Mutations in an antibody Fv directed at a Thalassavirus YopX domain protein

The binder covers a surface of loops and adjoining strands on a YopX domain-containing protein from Thalassavirus, where aromatic side chains lie among charged, mostly acidic ones. All structures and binding effects described here are predicted by computation, and none is measured.

Target sequence, possibly one domain of the full protein: MKNFECVITSTQPDKYGNVITKEALEKFVGQSKHVYNSFDFSKPPVGMVQHTEIKGDMLIGRGTICDEFLEINDAFFVAPSFLIIKEGEENGHSVYEELEVMDYGLVLDHSDECATPIKEIK

Starting Fv: VH: EVQLVQSGAEVKKPGASVKVSCKASGFTVTSYYIHWVRQRPGQGLEWIGWIYARRGRTMFDPKFQGKARITVDASISTAYLELSRLRSDDTAVYYCSRGLSNYWGQGTLVTVSS VL: AVVMTQTPLSLPVTLGQPASISCKSSQSLPVTGGGGDLNWFQQRPGQSPKRLIYLVSNRASGVPDRFSGSGSGTDFTLKISRVEAEDLGVYYCWQGQNDPVTFGQGTKLEIK

Modelled complex:
């Protein structure tokens, strides 16, 4: 297990026009959740997001991940999994106003262009 | 109100190119992904690609790589799909969409015939 | 690319009766909350496609509660509890978790 950091997601519209509000994004702060390879919840987690903070419009995550995902495949992203509790429609797109944080996935394709690949820290 | 208004029908010969426009109103066109989707006569939907102009990014289905080009002119709030080397099986209705949501252009029929 | 396979491709129904459409993906499509999760479009005759179901089971704004989506893994279902005349058209499942975006072939819902 090695330490990583990345931008997990943001308040920018994703590929499909969905927006997470700043208020909804704050629900991710202070929660520790597992990371699952390709969101395959039927298999053991490959890491954990242990610390989260918001910087501007971005959710920053730090935690631990299996070594191979930092050494062999440097294009991996951490993406959130969540339940939509409350949503609205503003400026013609879906707006997630309240979420329940589930877990994270380790993915090669992220729907938020502001997300960054995991980078080793320490 | 969000609207996407596309250019009119086109008739082309094989080997030609076509450029379809998609004028956006009610939102900032560079701040959203604009997708292009086609529908050949009697067939289903085919995704062509998207543009996210704020970051200068595009993505295409491999079938359209090198055949399709997607651009945005932010000064007139308009996205474009350009198709080159047209063949008869490129005959279809072409749609623009904001994020594959509820906001779609009305479609543009492109007919390719000899 | 992820292949989406719909059955049936043509679904004749009687008004007031239920309808069910199957969608199978060539690889697992987990529920993440993201917009690329398993989706359904409705395309009425002569119209552009419209968002019907997102996140496997969530109805888009303005979609009647007679529509429901369900499923997990590779197997997904769209159900209409009572078909009404305005439900005529073609229904597509699609995924955007994995580029490129891929659609099922479509299921044409038509009145007997």
């Amino acid at each position: 297990m090695k330490n990583f950091e990345c931008v997990i997601t943001s308040t920018q519209p994703d590929k499909y026009g969905n927006v997470i509000t700043k208020e909804a994004l704050e629900k991710f702060v202070g929660q520790s959740k597992h990371v699952y390879n390709s969101f395959d919840f039927s298999k053991p987690p490959v890491g954990m997001v242990q610390h989260t903070e918001i910087k501007g419009d971005m959710l920053i995550g730090r935690g631990t991940i299996c070594d191979e995902f930092l050494e062999i495949n440097d294009a991996f992203f951490v993406a959130p999994s969540f339940l939509i509790i409350k949503e609205g429609e503003e400026n013609g797109h879906s707006v997630y106003e309240e979420l329940e944080v589930m877990d994270y996935g380790l993915v090669l394709d992220h729907s938020d262009e502001c997300a960054t690949p995991i980078k080793e820290i320490k | 109100e969000v609207q996407l208004v596309q250019s009119g029908a086109e008739v082309k010969k094989p080997g030609a190119s076509v450029k379809v426009s998609c004028k956006a109103s009610g939102f900032t066109v560079t701040s959203y992904y604009i997708h292009w989707v086609r529908q050949r006569p009697g067939q289903g939907l085919e995704w062509i690609g998207w543009i996210y102009a704020r970051r200068g990014r595009t993505m295409f289905d491999p079938k359209f790589q090198g055949k399709a080009r997607i651009t945005v002119d932010a000064s007139i709030s308009t996205a474009y799909l350009e198709l080159s080397r047209l063949r008869s099986d490129d005959t279809a209705v072409y749609y623009c969409s904001r994020g594959l949501s509820n906001y779609w252009g009305q479609g543009t029929l492109v007919t390719v015939s000899s | 690319a992820v292949v989406m396979t719909q059955t049936p491709l043509s679904l004749p129904v009687t008004l007031g009766q239920p309808a069910s459409i199957s969608c199978k993906s060539s690889q697992s499509l987990p529920v993440t909350g993201g917009g690329g999760d398993l989706n359904w479009f409705q395309q009425r005759p002569g119209q552009s496609p419209k968002r019907l179901i997102y996140l496997v089971s969530n109805r888009a704004s303005g979609v009647p509660d007679r529509f429901s989506g369900s499923g997990s893994g590779t197997d997904f279902t769209l159900k209409i509890s009572r078909v009404e005349a305005e439900d005529l058209g073609v229904y597509y499942c699609w995924q955007g978790q994995n580029d490129p975006v891929t659609f099922g072939q479509g299921t044409k819902l038509e009145i007997k």

Binder residues carry the prefix H: for the heavy chain or L: for the light chain, and target residues carry none. Numbering is sequential along each chain.

In the starting model, the heavy chain and CDR-L3 surround the target loop from Pro13 to Tyr16. CDR-H2 meets Glu113, CDR-H3 reaches Asn91, Gly92 and His93, and CDR-L1 lies against Phe39 and Phe82. Each step mutates the running best, initially this starting design, and is compared with it.

Step 1. The H:Ser31→Thr + L:Gly35→Tyr variant probably binds the target less well. Position H:31, in CDR-H1, only grazes Pro13 with either side chain. In CDR-L1, the glycine lies loosely beside Asp14, Tyr16 and Asn18, whereas the tyrosine rests against Phe39. Meanwhile L:Pro30 leaves Phe39, and L:Thr32 loses its backbone hydrogen bond with Phe82. The bulky ring may disturb the loop at a cost that new CDR-H3 contacts do not repay, although neither mutation is tested alone. The starting design remains the running best.

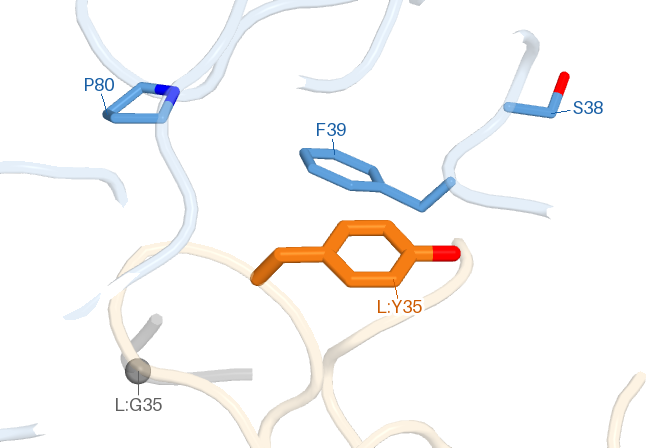
L:Gly35→Tyr near Ser38, Phe39 and Pro80, with the old binder laid onto the new pose, the old side chain in gray, the new one in orange and target residues in blue. In every panel, a dashed line is a polar contact in that particular model; the text follows the consensus of the predictions, so the two can differ.

Step 2. The next model carries H:Tyr32→Lys + H:Trp50→Tyr, which appears to impair binding severely. Before the change, H:Tyr32 in CDR-H1 touches Pro13 and His93, and H:Trp50 in CDR-H2 lies against Lys15. The variant cannot be placed reliably on the target, so its contacts are unknown. Lysine may be unwelcome beside His93, or the smaller ring may support Lys15 less well. Both mutations are discarded.

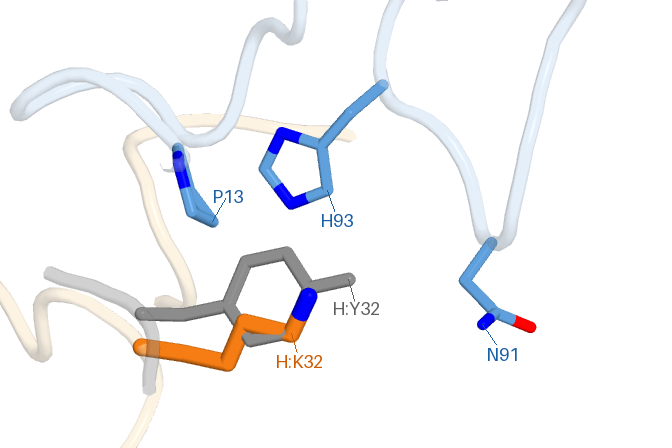
H:Tyr32→Lys, shown with Pro13, Asn91 and His93.

Step 3. On the computed evidence, L:Tyr54→Lys + L:Gln97→Arg is a gain for binding. At L:54, a framework position next to CDR-L2, tyrosine touches and hydrogen-bonds to Glu87. Lysine forms a salt bridge with that glutamate and a hydrogen bond to Ser94. In CDR-L3, the glutamine scarcely reaches Asp109, while the arginine settles against Phe39. Elsewhere, H:Arg55 gains contact with Cys114 and L:Thr32 with Ser81. Positive charge plausibly suits this acidic surface, but the share of each mutation is unknown. The variant becomes the running best.

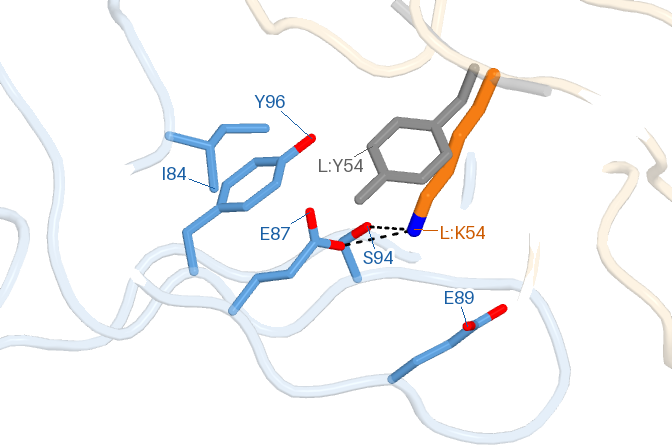
L:Tyr54→Lys, shown with Ile84, Glu87, Glu89, Ser94 and Tyr96.

Step 4. In the prediction, H:Gly99→Ser + L:Leu55→Pro leaves the binder holding the target more tightly. The CDR-H3 glycine only skims Lys15, Tyr16 and Gly17, whereas serine sits against Tyr16. In CDR-L2, proline gives up the leucine's contact with Ile84 and finds no lasting replacement. Around it, however, L:Lys54 adds a salt bridge with Glu89, L:Asn58 hydrogen-bonds to Glu87, and L:Ser61 meets Glu89. Serine may fill a small gap and proline may reposition its neighbors, and either could account for the gain. Both are carried forward.

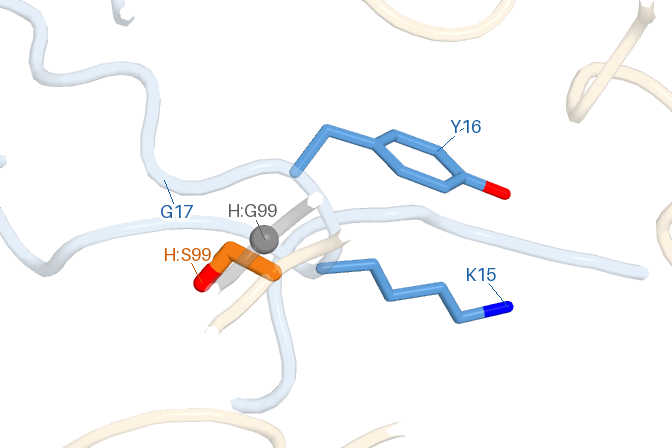
H:Gly99→Ser, shown with Lys15, Tyr16 and Gly17.

Step 5. The binder is changed by H:Tyr32→Asp, and what follows is a large predicted enhancement of binding. In the running best, the tyrosine rests against Pro13. Aspartate instead hydrogen-bonds to His93. H:Tyr33 gains a hydrogen bond to the Glu113 backbone, H:Trp50 reaches Glu113, and H:Arg98 bonds to the Asn91 backbone. Some contacts lapse, including the salt bridge from L:Lys54 to Glu89. A short acidic side chain seems to suit the histidine and may let the heavy chain seat more closely, which is also consistent with the lysine variant of step 2. This single mutation joins the running best.

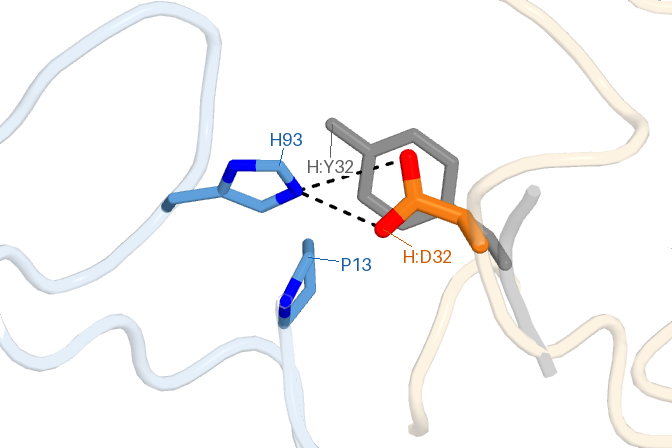
H:Tyr32→Asp, shown with Pro13 and His93.

Step 6. For the L:Gly96→Ser variant, the computed verdict is a roughly equivalent binder. This CDR-L3 glycine hydrogen-bonds to Tyr16 through its backbone, and serine replaces the bond with simple contact. L:Thr32 no longer presses against Ser81, and the hydrogen bonds from L:Asn58 to Glu87 and from L:Asp99 to Asp109 disappear. The contacts do not explain why these losses cost so little. A small side chain seems to be tolerated here, but the running best keeps its glycine.

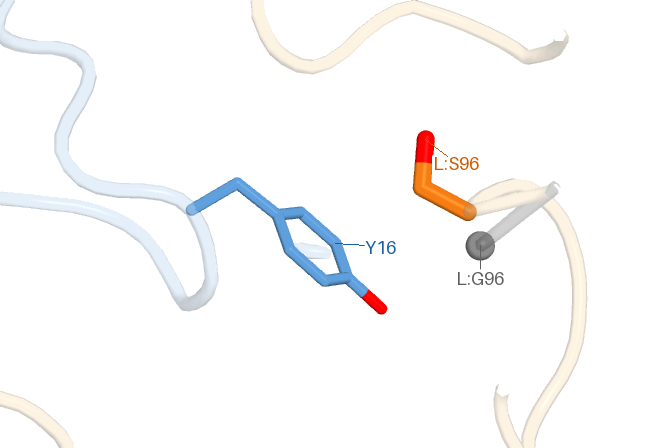
L:Gly96→Ser, shown with Tyr16.

Step 7. The L:Thr32→Asp variant probably binds the target more weakly. The CDR-L1 threonine lies against Phe39 and Ser81, and its backbone hydrogen-bonds to Ser81 and to the backbone of Phe82. Aspartate retains only glancing contact with Phe41, Ser81 and Phe82. A carboxylate is costly to strip of water among aromatic rings, which may explain why the loop loses its hold on the strand. Threonine is retained.

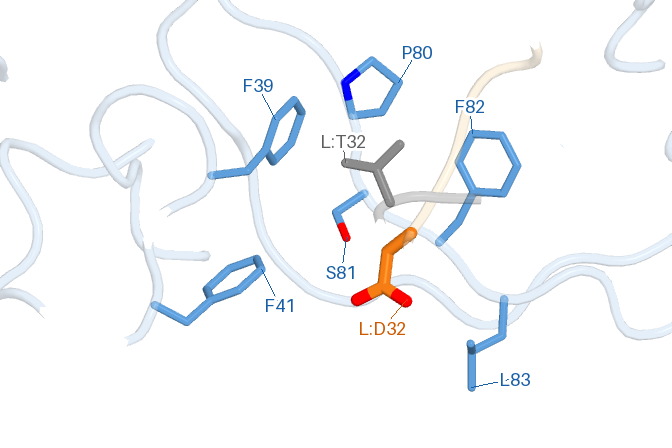
L:Thr32→Asp, shown with Phe39, Phe41, Ser81 and Phe82.

Step 8. Modeled next is H:Tyr103→Glu + L:Pro30→Phe, and it appears to impair binding. The CDR-H3 tyrosine covers Gly92, while glutamate makes no persistent contact with the target. In CDR-L1, phenylalanine keeps the proline's contact with Phe39 and extends to Asp40. Losing a flat ring over the glycine is a plausible cause, but replacing the rigid proline could also cost something. The running best is unchanged.

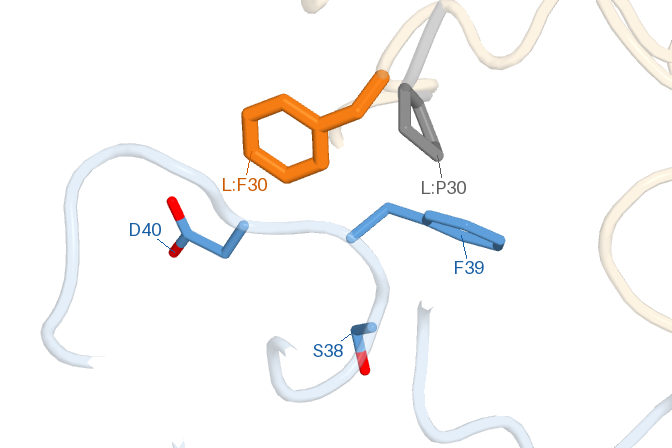
L:Pro30→Phe, shown with Ser38, Phe39 and Asp40.

Step 9. As computed, H:Tyr33→Glu is a major loss for binding. This CDR-H1 tyrosine spans Asp14, Lys15 and Glu113 and hydrogen-bonds to the Glu113 backbone. With glutamate, the model finds no dependable arrangement of the complex. The mutation removes a broad ring and would put negative charge near Asp14 and Glu113, which likely outweighs any attraction to Lys15. The tyrosine stays.

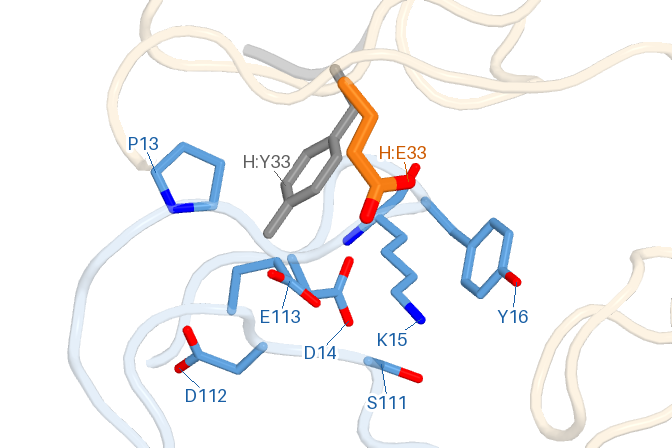
H:Tyr33→Glu near Asp14, Lys15 and Glu113, with the variant laid onto the earlier design's pose.

Step 10. Probably, H:Ser31→Phe + L:Gly35→Thr leaves the binder holding the target far less tightly. Phenylalanine, like serine, only brushes Pro13. Threonine turns the glycine's loose approach into contact with Asp14 and Asn18 and hydrogen bonds to Asp14 and Ser111. L:Asn58 loses its bond to Glu87, but that also happens in step 6 without evident cost, so the contacts do not account for the decline. The loop may need glycine's flexibility at L:35, although H:31 changes in both steps that replace it. Neither mutation is kept.

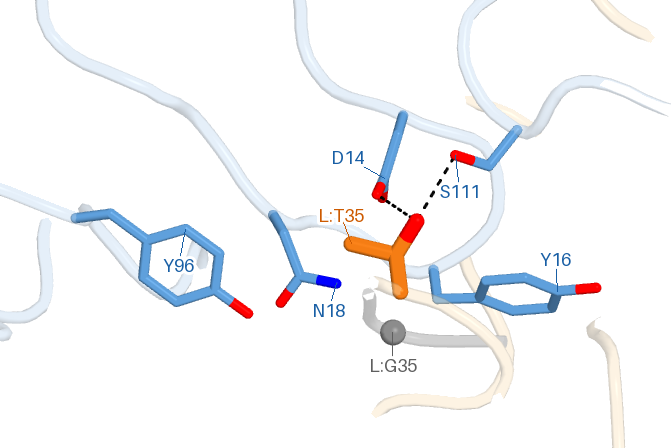
L:Gly35→Thr, shown with Asp14, Tyr16, Asn18 and Ser111.

Step 11. The binder is changed by H:Ser99→Ala + L:Gly96→Ile, and the predicted consequence is severe impairment. Both original residues adjoin Tyr16, the serine by direct contact and the glycine by a backbone hydrogen bond. The variant yields no trustworthy model of the complex. Since serine is tolerated at L:96, the larger, branched isoleucine may crowd Tyr16, though loss of the H:Ser99 hydroxyl could contribute. The running best stands.

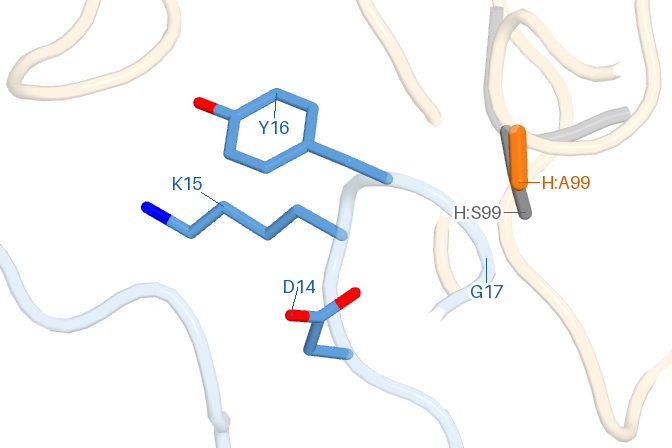
H:Ser99→Ala, shown with Lys15, Tyr16 and Gly17.

Step 12. For H:Ser31→Asn + L:Thr32→Ile, the computed verdict is a greatly impaired binder. Asparagine loses even the serine's faint contact with Pro13. Isoleucine touches Phe82 but gives up the threonine's hydrogen bonds and its contacts with Phe39 and Ser81. The backbone bond with Phe82 passes to L:Gly33, and L:Asn58 again parts from Glu87. Together with step 7, this suggests that threonine fits here in a way that neither a charged nor a larger nonpolar residue reproduces, although the asparagine may share responsibility. The pair is discarded.

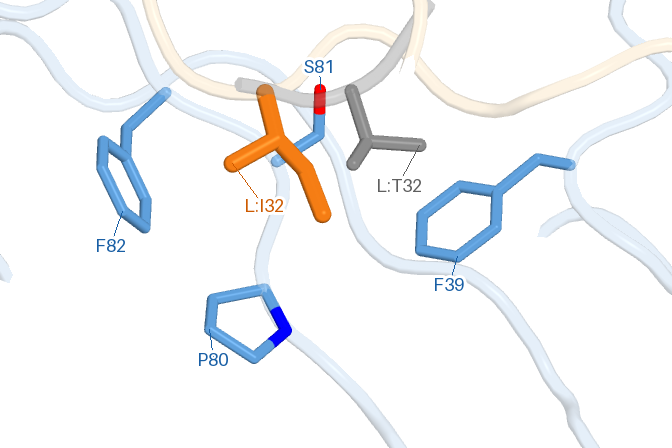
L:Thr32→Ile, shown with Phe39, Ser81 and Phe82.

Step 13. The L:Asp99→Phe variant probably binds the target far more weakly. This CDR-L3 aspartate forms a salt bridge with Lys15 and a backbone hydrogen bond to Asp109, while lying close to the like charge of that residue. Phenylalanine still touches Asp109 and removes the repulsion, but both bonds are lost, as is the one from L:Asn58 to Glu87. Pairing with Lys15 appears to matter more than avoiding the neighboring acid. Aspartate is retained.

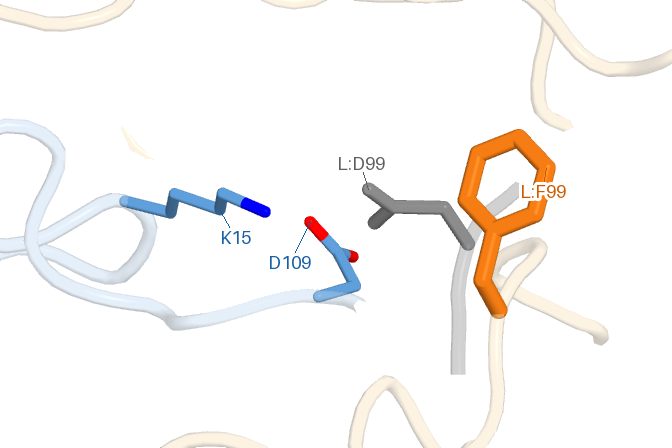
L:Asp99→Phe, shown with Lys15 and Asp109.

Step 14. The model here carries H:Gly26→Tyr + L:Gly34→Glu, which appears to leave binding about the same. Position H:26, in CDR-H1, stays at the fringe of Asn91 with either residue. In CDR-L1, the glycine hardly meets Phe82, whereas glutamate lies against Pro80 and Phe82 and hydrogen-bonds to Ser111. The cost of partly burying a charge may offset these contacts, or the two mutations may cancel. The running best does not change.

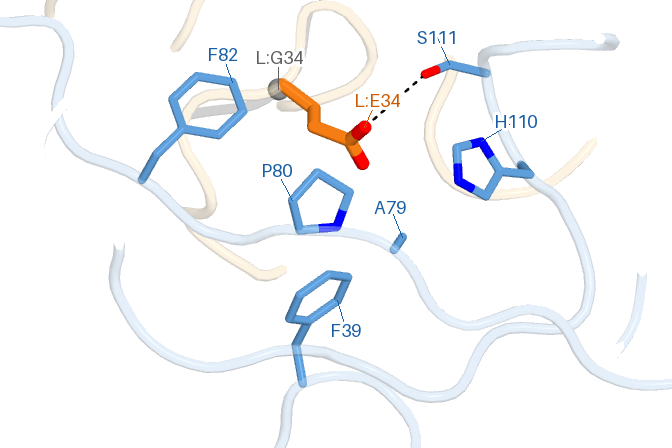
L:Gly34→Glu, shown with Pro80, Phe82 and Ser111.

Step 15. By prediction, H:Gly26→Asp + H:Tyr33→Met is a loss for binding. Aspartate at H:26 remains as marginal to Asn91 as glycine. Methionine preserves the tyrosine's contacts with Lys15 and Glu113, but not the contact with Asp14 or the hydrogen bond to the Glu113 backbone. The decline is milder than in step 9, as expected if a neutral chain replaces part of the ring's function, though the aspartate's effect is not separated. Neither mutation is carried forward.

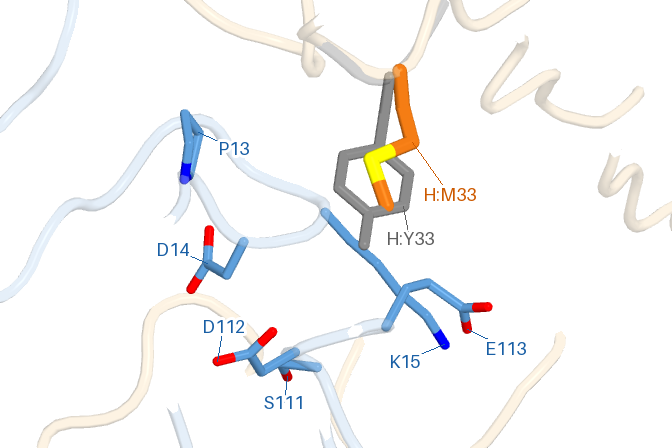
H:Tyr33→Met, shown with Asp14, Lys15 and Glu113.

The best design overall is the one reached in step 5, carrying H:Tyr32→Asp + H:Gly99→Ser + L:Tyr54→Lys + L:Leu55→Pro + L:Gln97→Arg. It is predicted to bind far better than the starting Fv, and its interface is modeled with confidence.

Final Fv: VH: EVQLVQSGAEVKKPGASVKVSCKASGFTVTSDYIHWVRQRPGQGLEWIGWIYARRGRTMFDPKFQGKARITVDASISTAYLELSRLRSDDTAVYYCSRSLSNYWGQGTLVTVSS VL: AVVMTQTPLSLPVTLGQPASISCKSSQSLPVTGGGGDLNWFQQRPGQSPKRLIKPVSNRASGVPDRFSGSGSGTDFTLKISRVEAEDLGVYYCWQGRNDPVTFGQGTKLEIK

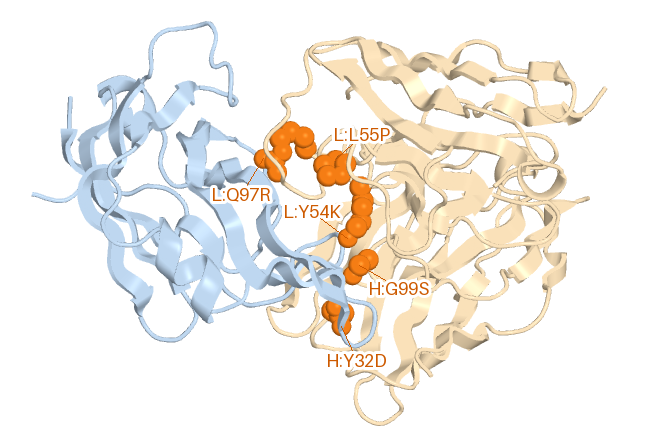
The whole final complex, with the target in pale blue, the binder in pale orange and the side chains that differ from the start as orange spheres.

The predictions favor a binder that encloses Lys15 and Tyr16. Lys15 is met by an acid at L:99 and by the rings of H:Tyr33 and H:Trp50. Tyr16 is surrounded by H:His35, H:Leu100, L:Trp94 and L:Val101, with small residues at H:99 and L:96. Around this center, the models favor aspartate at H:32 for His93, the clearest gain from a single mutation, and threonine at L:32 against Phe39, Ser81 and Phe82. The preferred design also sets basic side chains opposite the glutamates, L:Lys54 at Glu87 and H:Arg57 at Glu113, and keeps a ring at H:103 over Gly92.

The predictions disfavor acids at H:33 and L:32 and loss of the acid at L:99. On the weaker evidence of paired mutations, they also argue against bulk at L:96 and against replacing H:Ser31 or L:Gly35. Added contacts alone do not ensure better predicted binding, and charge appears most useful where it meets a specific partner.